# Changes to a minibinder against anti-sigma F factor antagonist

The target is anti-sigma B factor antagonist/stage II sporulation protein AA (anti-sigma F factor antagonist) from Bacillaceae.

Target sequence: MIAFSIKAISEQEAVICLDGDLDIDSTEVVEENILPEMESYSQITFDFSKVPFVDSSGMGLLLNIVHALHDQHKSIKIINVNEDVQIVFDLLQIPEIIGEDIFL

Starting binder sequence: SPAEEADREFARYARRVFRPVVERFGFDPEERRRFSRRLRRVVRRILEGGLSEGERLQAFFDFIFEVIRRVLEERARRAQ

A model of the two together, with the target as the first chain:
């Protein structure tokens, strides 16, 4: 099960540090705990430094997160993706799907 | 039609994933042929399934991860 912490940078900006694998077991935490906490912020950065692995379910969950926040006109960035996860993002053309500007 | 354009867009996306996967994991000719045939079949099934765009992507991700997993497992068994 993935954990998270929130670092408020300002009233409008937060960094969400994800900790653990992004997979099917992450769905409840993301949808019921992470996303609701994002309602007050307009600029959100997801820090992947503690995310060692993302499986197929986790990839779909990531797209759902990005689409939900974009529908709310929020700015999203993803940082500190490790080499193994970056390989998967590149194979699946994730930047093309969700926007190359999301990745720093 | 918009529905037909969405279908073509998904099919184009799915085809673009083929080469990076083959190259990253060094598929041999048999693995490549199997992947090519399965990719065509899975894309057809996904498009015929009445799925939302998000559901299409999820099904496609499941397929790609499964292909990679099976190839790596098969290679691991041969090496033992």

All structures and effects on binding described here are computed predictions, not measurements.

1. The first round makes F65N in the binder's third helix, where Phe65 rests against the target's Asp55, Ser56, Met59 and Val88. With F65N, the binder is expected to bind far less tightly, and the starting sequence remains the parent. No reliable bound arrangement emerges. A small polar amide is probably a poor cover for the nonpolar side chains of Met59 and Val88.

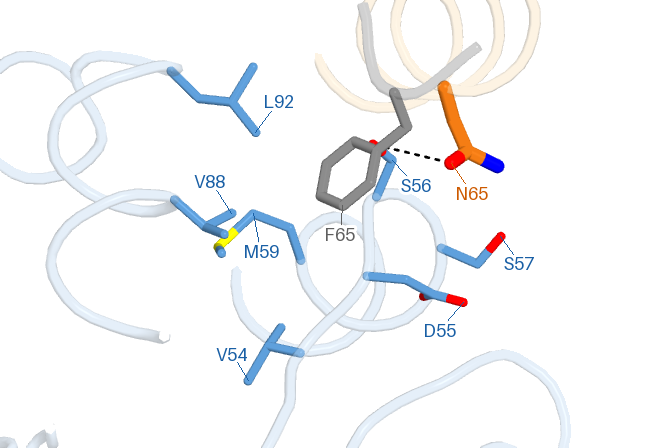
F65N, with the old side chain in gray, the new one in orange and target residues, including Asp55, Ser56, Met59 and Val88, in blue. In every panel, a dashed line is a polar contact in that particular model; the text follows the consensus of the predictions, so the two can differ.

2. V17P replaces a valine in the binder's first helix that contacts the target's Leu92. The binder with V17P should bind much less avidly than the parent sequence, and the change is dropped. Its position on the target becomes uncertain. Proline lacks the backbone NH needed for helical hydrogen bonding, so it may distort this part of the binding surface.

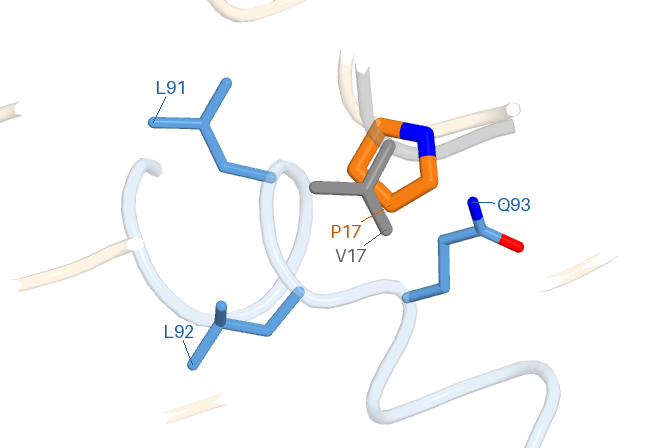
V17P beside target Leu91, Leu92 and Gln93.

3. F65W enlarges the binder ring that lies against the target's Asp55, Ser56, Met59 and Val88. Relative to the parent sequence, predicted binding deteriorates, so Phe65 stays. Tryptophan keeps Asp55, Ser56 and Val88 and reaches Leu92, but loses Met59. The larger ring apparently cannot settle where phenylalanine does.

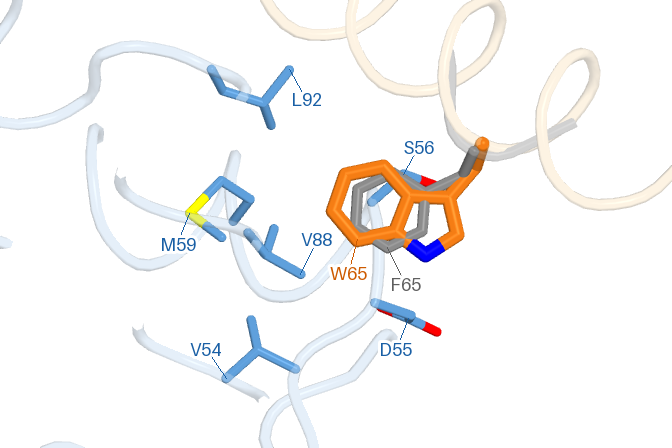
F65W with target Asp55, Ser56, Met59, Val88 and Leu92.

4. Q58Y and D62S alter third-helix residues that both hydrogen-bond to the target's Ser56, Gln58 doing so through the serine's backbone. Carrying both changes, the binder forms a far weaker predicted interaction than the parent sequence, and neither is kept. Tyr58 leans on and hydrogen-bonds to the target's Ser57 instead, while the short Ser62 only grazes Ser56. Losing the bonds to Ser56 is a likely cause, though the blame cannot be divided between the changes.

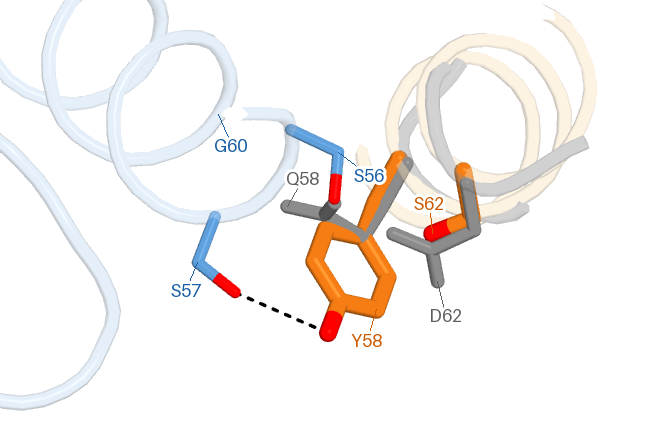
Q58Y and D62S near target Ser56, Ser57 and Gly60.

5. F61R replaces a third-helix phenylalanine that nestles among the target's Ser56, Met59, Gly60, Leu63, Leu92 and Ile94. Once F61R is made, the modelled interaction is severely undermined, and the parent sequence stands. The binder finds no dependable placement, presumably because burying a charged guanidinium group in this largely nonpolar pocket is costly.

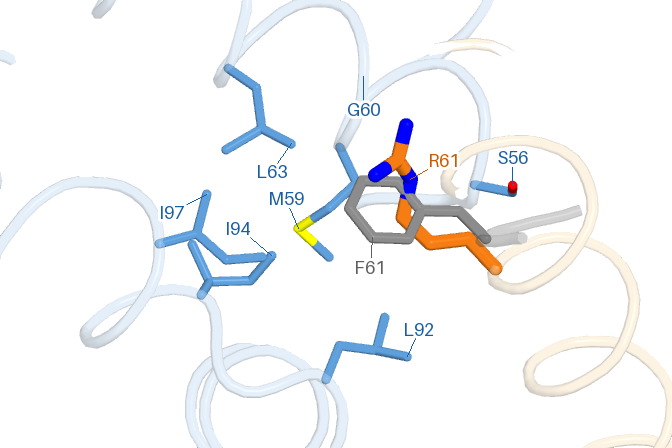
F61R among target Met59, Gly60, Leu63, Leu92 and Ile94.

6. This round combines R24Y and G54M. Arg24, in the binder's first helix, lies against the target's Ile87 and Leu91, while Gly54, in the third, makes no lasting contact. What the pair does is boost predicted binding, and this design becomes the parent sequence. Tyr24 covers the same residues as arginine did, and Met54 reaches the target's Leu63 and Asn64. The binder's Val21 now meets Leu91 as Phe25 draws back from it, and its Arg16 loses a salt bridge to the target's Glu96. An uncharged ring may suit the nonpolar patch better, and methionine both adds contact surface and favors a helix more than glycine, but neither change is tested alone.

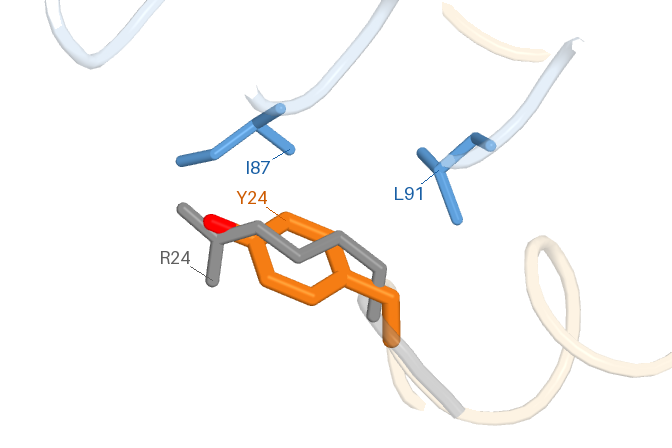
R24Y against target Ile87 and Leu91.

7. F25L and D62N change the binder's Phe25, now only brushing the target's Leu91, and Asp62, hydrogen-bonded to the target's Ser56. With both changes, the binder is expected to bind about as tightly, and the parent sequence is retained. Leu25 has no persistent contact, the binder's Pro20 moves onto Leu91, and Asn62 preserves the bond to Ser56. This suggests that hydrogen bonding matters more than negative charge at position 62, and that the ring at 25 contributes little.

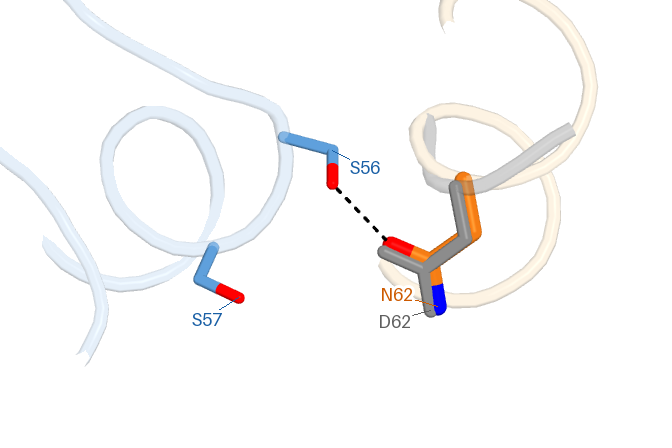
D62N near target Ser56 and Ser57.

8. E30D shortens an acidic residue in the binder's second helix that has no regular contact with the target. The binder with E30D should bind about as avidly as the parent sequence, and the change is not adopted. Asp30 also stays clear of the target, so a conservative change here probably leaves the interface undisturbed.

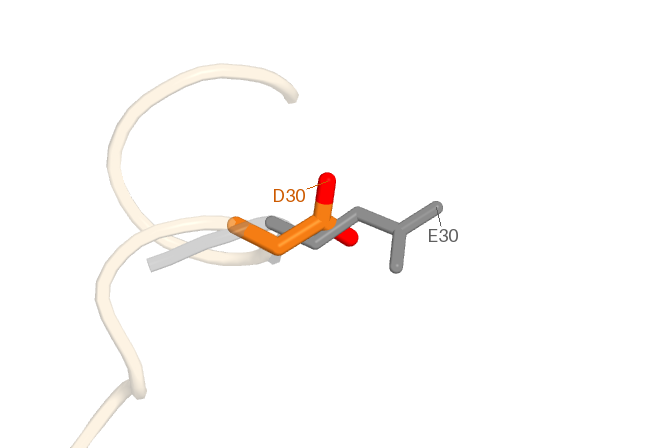
E30D, with no target residue close enough to be drawn.

9. F65L puts an aliphatic side chain in place of the binder ring that touches the target's Asp55, Ser56, Met59 and Val88. Relative to the parent sequence, computed binding deteriorates, and Phe65 is kept. Leucine touches the same residues, but the surroundings shift. The binder's Met54 gains the target's Gly60 and its Ile68 gains Leu91, while Leu57 leaves Ile97 and the hydrogen bonds from Arg16 to Gln93 and from Gln58 to Ser56 disappear. Leucine may fill the space less well than a flat ring, forcing the binder to resettle.

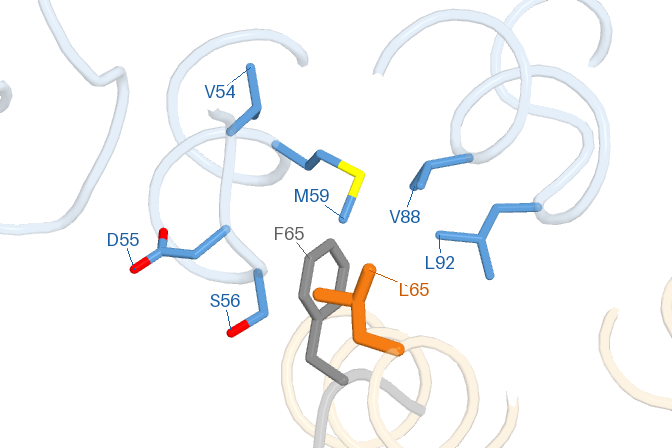
F65L with target Asp55, Ser56, Met59 and Val88.

10. F61V and D62H change the binder's pocket-filling Phe61 and its neighbor Asp62, which bonds to the target's Ser56. Carrying this pair, the binder is predicted to interact much more weakly than the parent sequence, which stays in place. Val61 retains the target's Ser56, Met59 and Leu92 but misses Gly60, Leu63 and Ile94. His62 scarcely meets Ser56, and the binder's Gln58 trades its bond to Ser56 for one to Asn64. An underfilled pocket and the lost bonds to Ser56 could both contribute.

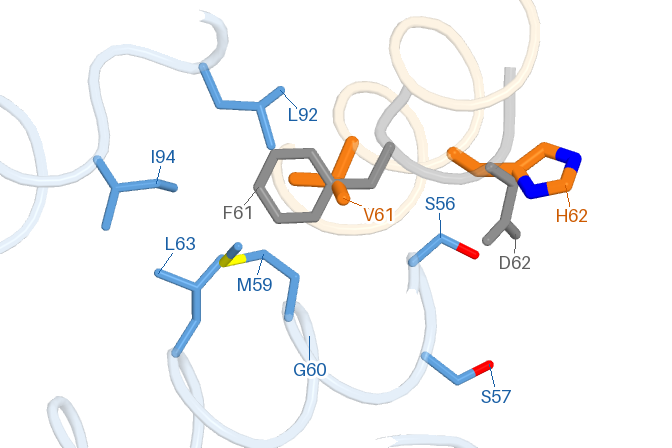
F61V and D62H near target Ser56, Met59, Leu63, Leu92 and Ile94.

11. F25M and F61I replace the binder's Phe25, at the fringe of the target's Leu91, and Phe61, in the pocket. Once both are made, the predicted interaction is badly undermined, and they are discarded. Met25 does not engage the target, and Ile61, like valine, misses the target's Gly60, Leu63 and Ile94. Since position 25 accepted leucine in round 7, F61I is the likelier cause, which suggests that nonpolar character alone does not satisfy this pocket.

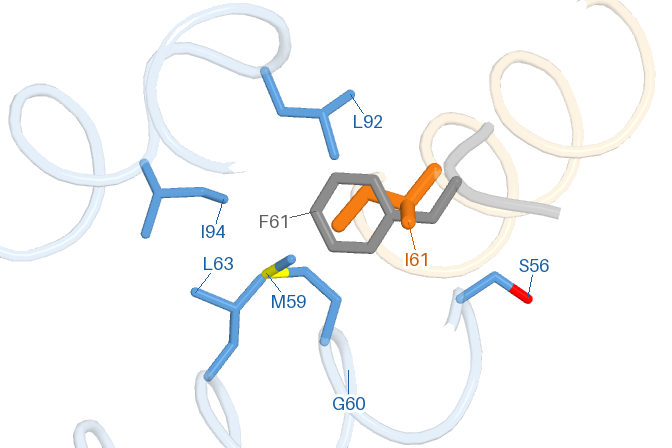
F61I among target Met59, Gly60, Leu63, Leu92 and Ile94.

12. F61K substitutes lysine for the binder ring enclosed by the target's Met59, Leu63, Leu92 and Ile94. What F61K does is sharply reduce predicted binding, so the parent sequence is unchanged. As with arginine, no trustworthy complex is obtained. Lysine has length, but its charged tip would probably shed water without finding an acidic partner.

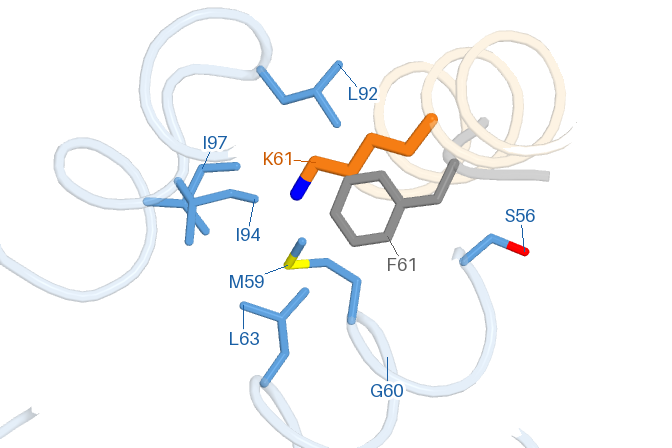
F61K among target Met59, Leu63, Leu92, Ile94 and Ile97.

13. F65W returns, now in the parent sequence carrying Tyr24 and Met54, where Phe65 still contacts the target's Asp55, Ser56, Met59 and Val88. With F65W, the binder is expected to bind far less tightly, and the change is set aside. Tryptophan again loses Met59, this time reaching the target's Val54. The binder's Arg16 regains its salt bridge to Glu96, evidently without compensating. A poor fit in both backgrounds suggests that this site has a size limit.

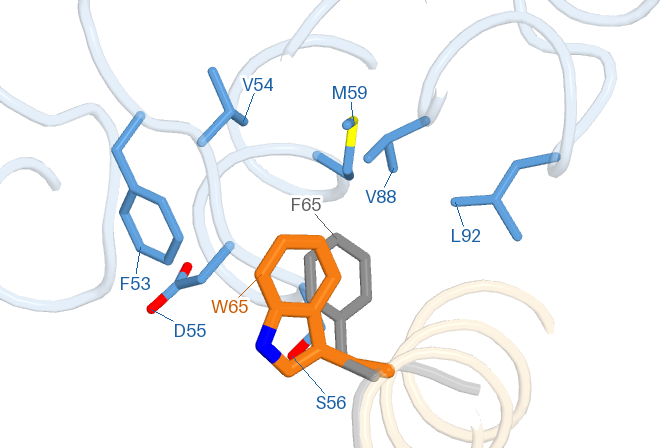
F65W with target Val54, Asp55, Ser56, Met59 and Val88.

14. P20A replaces a proline within the binder's first helix that makes only glancing contact with the target's Leu91. The binder with P20A should bind more avidly than the parent sequence, and it becomes the new parent. Ala20 touches Leu91 just as lightly, so contacts do not explain the gain. Alanine restores a backbone NH and may steady the helix that presents Val17, Val21 and Tyr24.

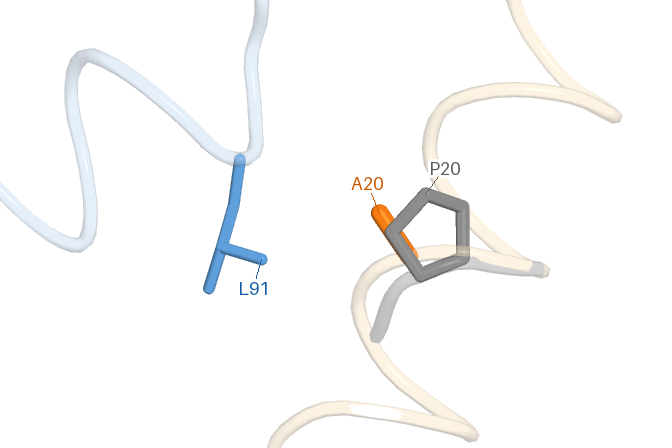
P20A beside target Leu91.

15. Y24F and F61Y remove a hydroxyl from the binder ring lying on the target's Ile87 and Leu91 and add one to the ring in the pocket. Relative to the parent sequence, modelled binding deteriorates, and neither change is kept. Phe24 preserves tyrosine's contacts, whereas Tyr61 loses the target's Gly60 and Ile94. The binder's Leu57 and Ile64 also part from Ile97 and Leu92, respectively. The pocket may have little room for a hydroxyl, although Y24F could share responsibility.

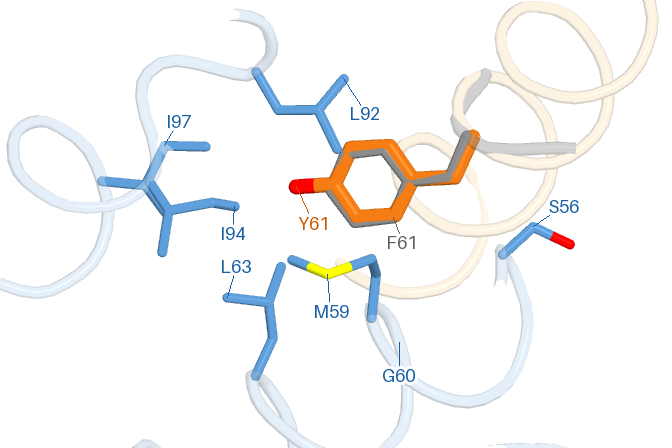
F61Y among target Met59, Gly60, Leu63, Leu92 and Ile94.

16. Y13F and F61L change the pocket residue Phe61 and the binder's first-helix Tyr13, which hydrogen-bonds to the backbone of the target's Leu92 and touches Ile97. Carrying both, the binder forms a far weaker computed interaction than the parent sequence, which is retained. Phe13 lies against the target's Gln93 and Ile97 but cannot make the hydrogen bond. Leu61 keeps only Met59 and Leu92, and the binder's Leu57 loses Leu63 and Ile97. Both the missing bond and the looser core are plausible causes.

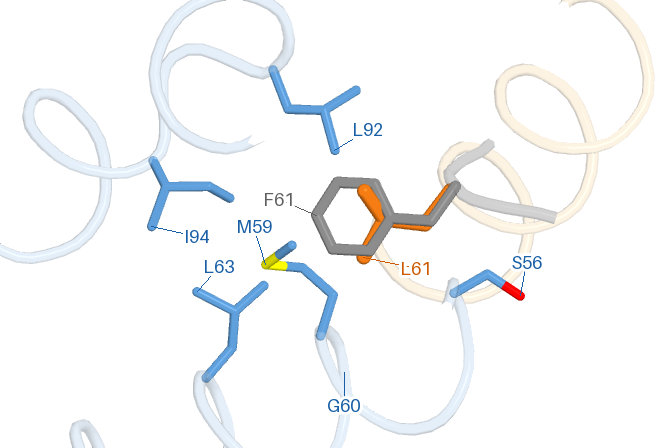
F61L among target Met59, Leu63, Leu92 and Ile94.

17. F61P and I64V alter the binder's pocket residue and Ile64, about a turn farther along, which contacts the target's Leu92. Once these are made, the interaction is predicted to be greatly undermined, and both are dropped. Val64 still meets Leu92, but Pro61 touches only Ser56 and Leu92, and the binder's Gln58 loses its bond to Ser56. Proline probably leaves the pocket largely empty while straining the third helix; the part played by I64V is unresolved.

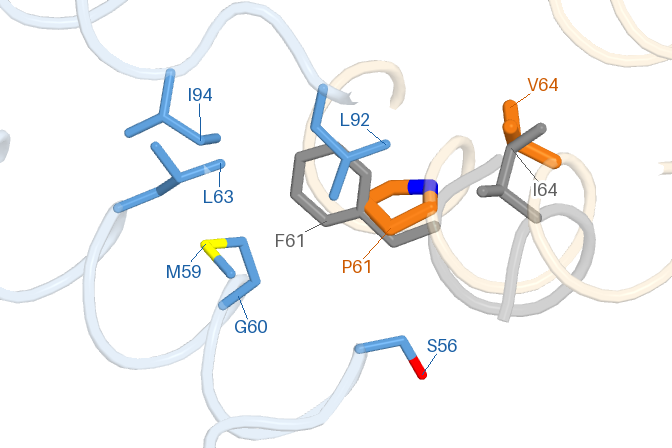
F61P and I64V near target Ser56, Met59, Leu63 and Leu92.

18. F61L and F65V replace both binder rings that meet the target's Ser56 and Met59. What the pair does is greatly reduce predicted binding, leaving the parent sequence in place. Leu61 reaches only the target's Met59 and Leu92, and Val65 only Ser56. The binder's Arg16 and Val17 come to rest on the target's Gln93, but these contacts at the rim apparently cannot make up for a hollowed center.

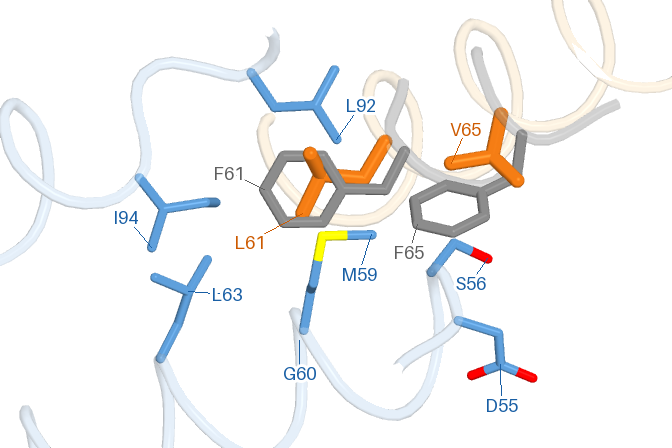
F61L and F65V near target Asp55, Ser56, Met59, Leu63 and Leu92.

19. R16Y and F61Q change the binder's Arg16, hydrogen-bonded to the target's Gln93, and the pocket residue Phe61. With both changes, the binder is expected to bind much less tightly, and neither is carried forward. Tyr16 lies against Gln93 without the hydrogen bond, and Gln61 retains only the target's Leu92. A polar amide in the nonpolar pocket is the more likely cause, though R16Y is not tested separately.

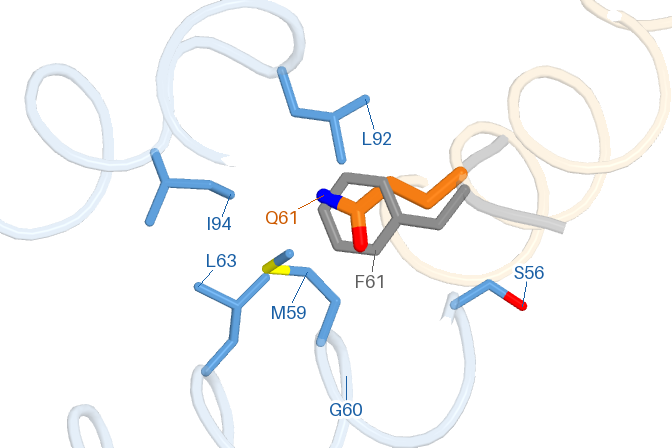
F61Q among target Met59, Leu63, Leu92 and Ile94.

The best design comes from round 14 and carries P20A, R24Y and G54M. It is predicted to bind far better than the starting design, with a confidently modelled interface.

Final binder sequence: SPAEEADREFARYARRVFRAVVEYFGFDPEERRRFSRRLRRVVRRILEGGLSEMERLQAFFDFIFEVIRRVLEERARRAQ

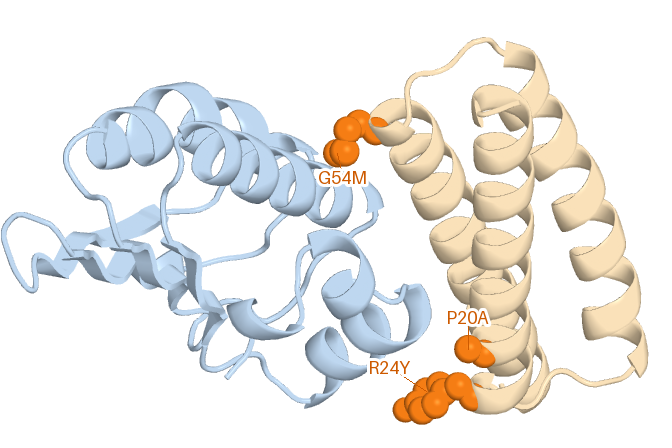
The final complex, with the target in pale blue, the binder in pale orange and the side chains that differ from the start as orange spheres.

For this target, the predictions favor a nonpolar core built on two binder phenylalanines. Phe61 fills the pocket formed by the target's Ser56, Met59, Gly60, Leu63, Leu92 and Ile94, and every design that replaces it fares worse, although only the charged substitutions are tested alone. Phe65 covers Asp55, Ser56, Met59 and Val88, where larger, smaller and polar replacements all lower predicted binding.

Around this core, the favored design extends its nonpolar contacts. The binder's Val17 and Ile64 meet the target's Leu92, Val21 meets Leu91, and Leu57 meets Leu63 and Ile97. Tyr24 over Ile87 and Leu91 and Met54 along Leu63, Asn64 and His67 are favored as a pair. Hydrogen bonds line the edge, from the binder's Gln58 and Asp62 (or asparagine) to Ser56, from Tyr13 to the Leu92 backbone, and from Arg16 to Gln93; these appear worth keeping, though none is tested in isolation.

The predictions argue against charge or reduced bulk at binder position 61, a side chain larger or smaller than phenylalanine at 65, and proline in the contacting helices, with alanine preferred at 20. Positions 25 and 30 appear to tolerate conservative changes.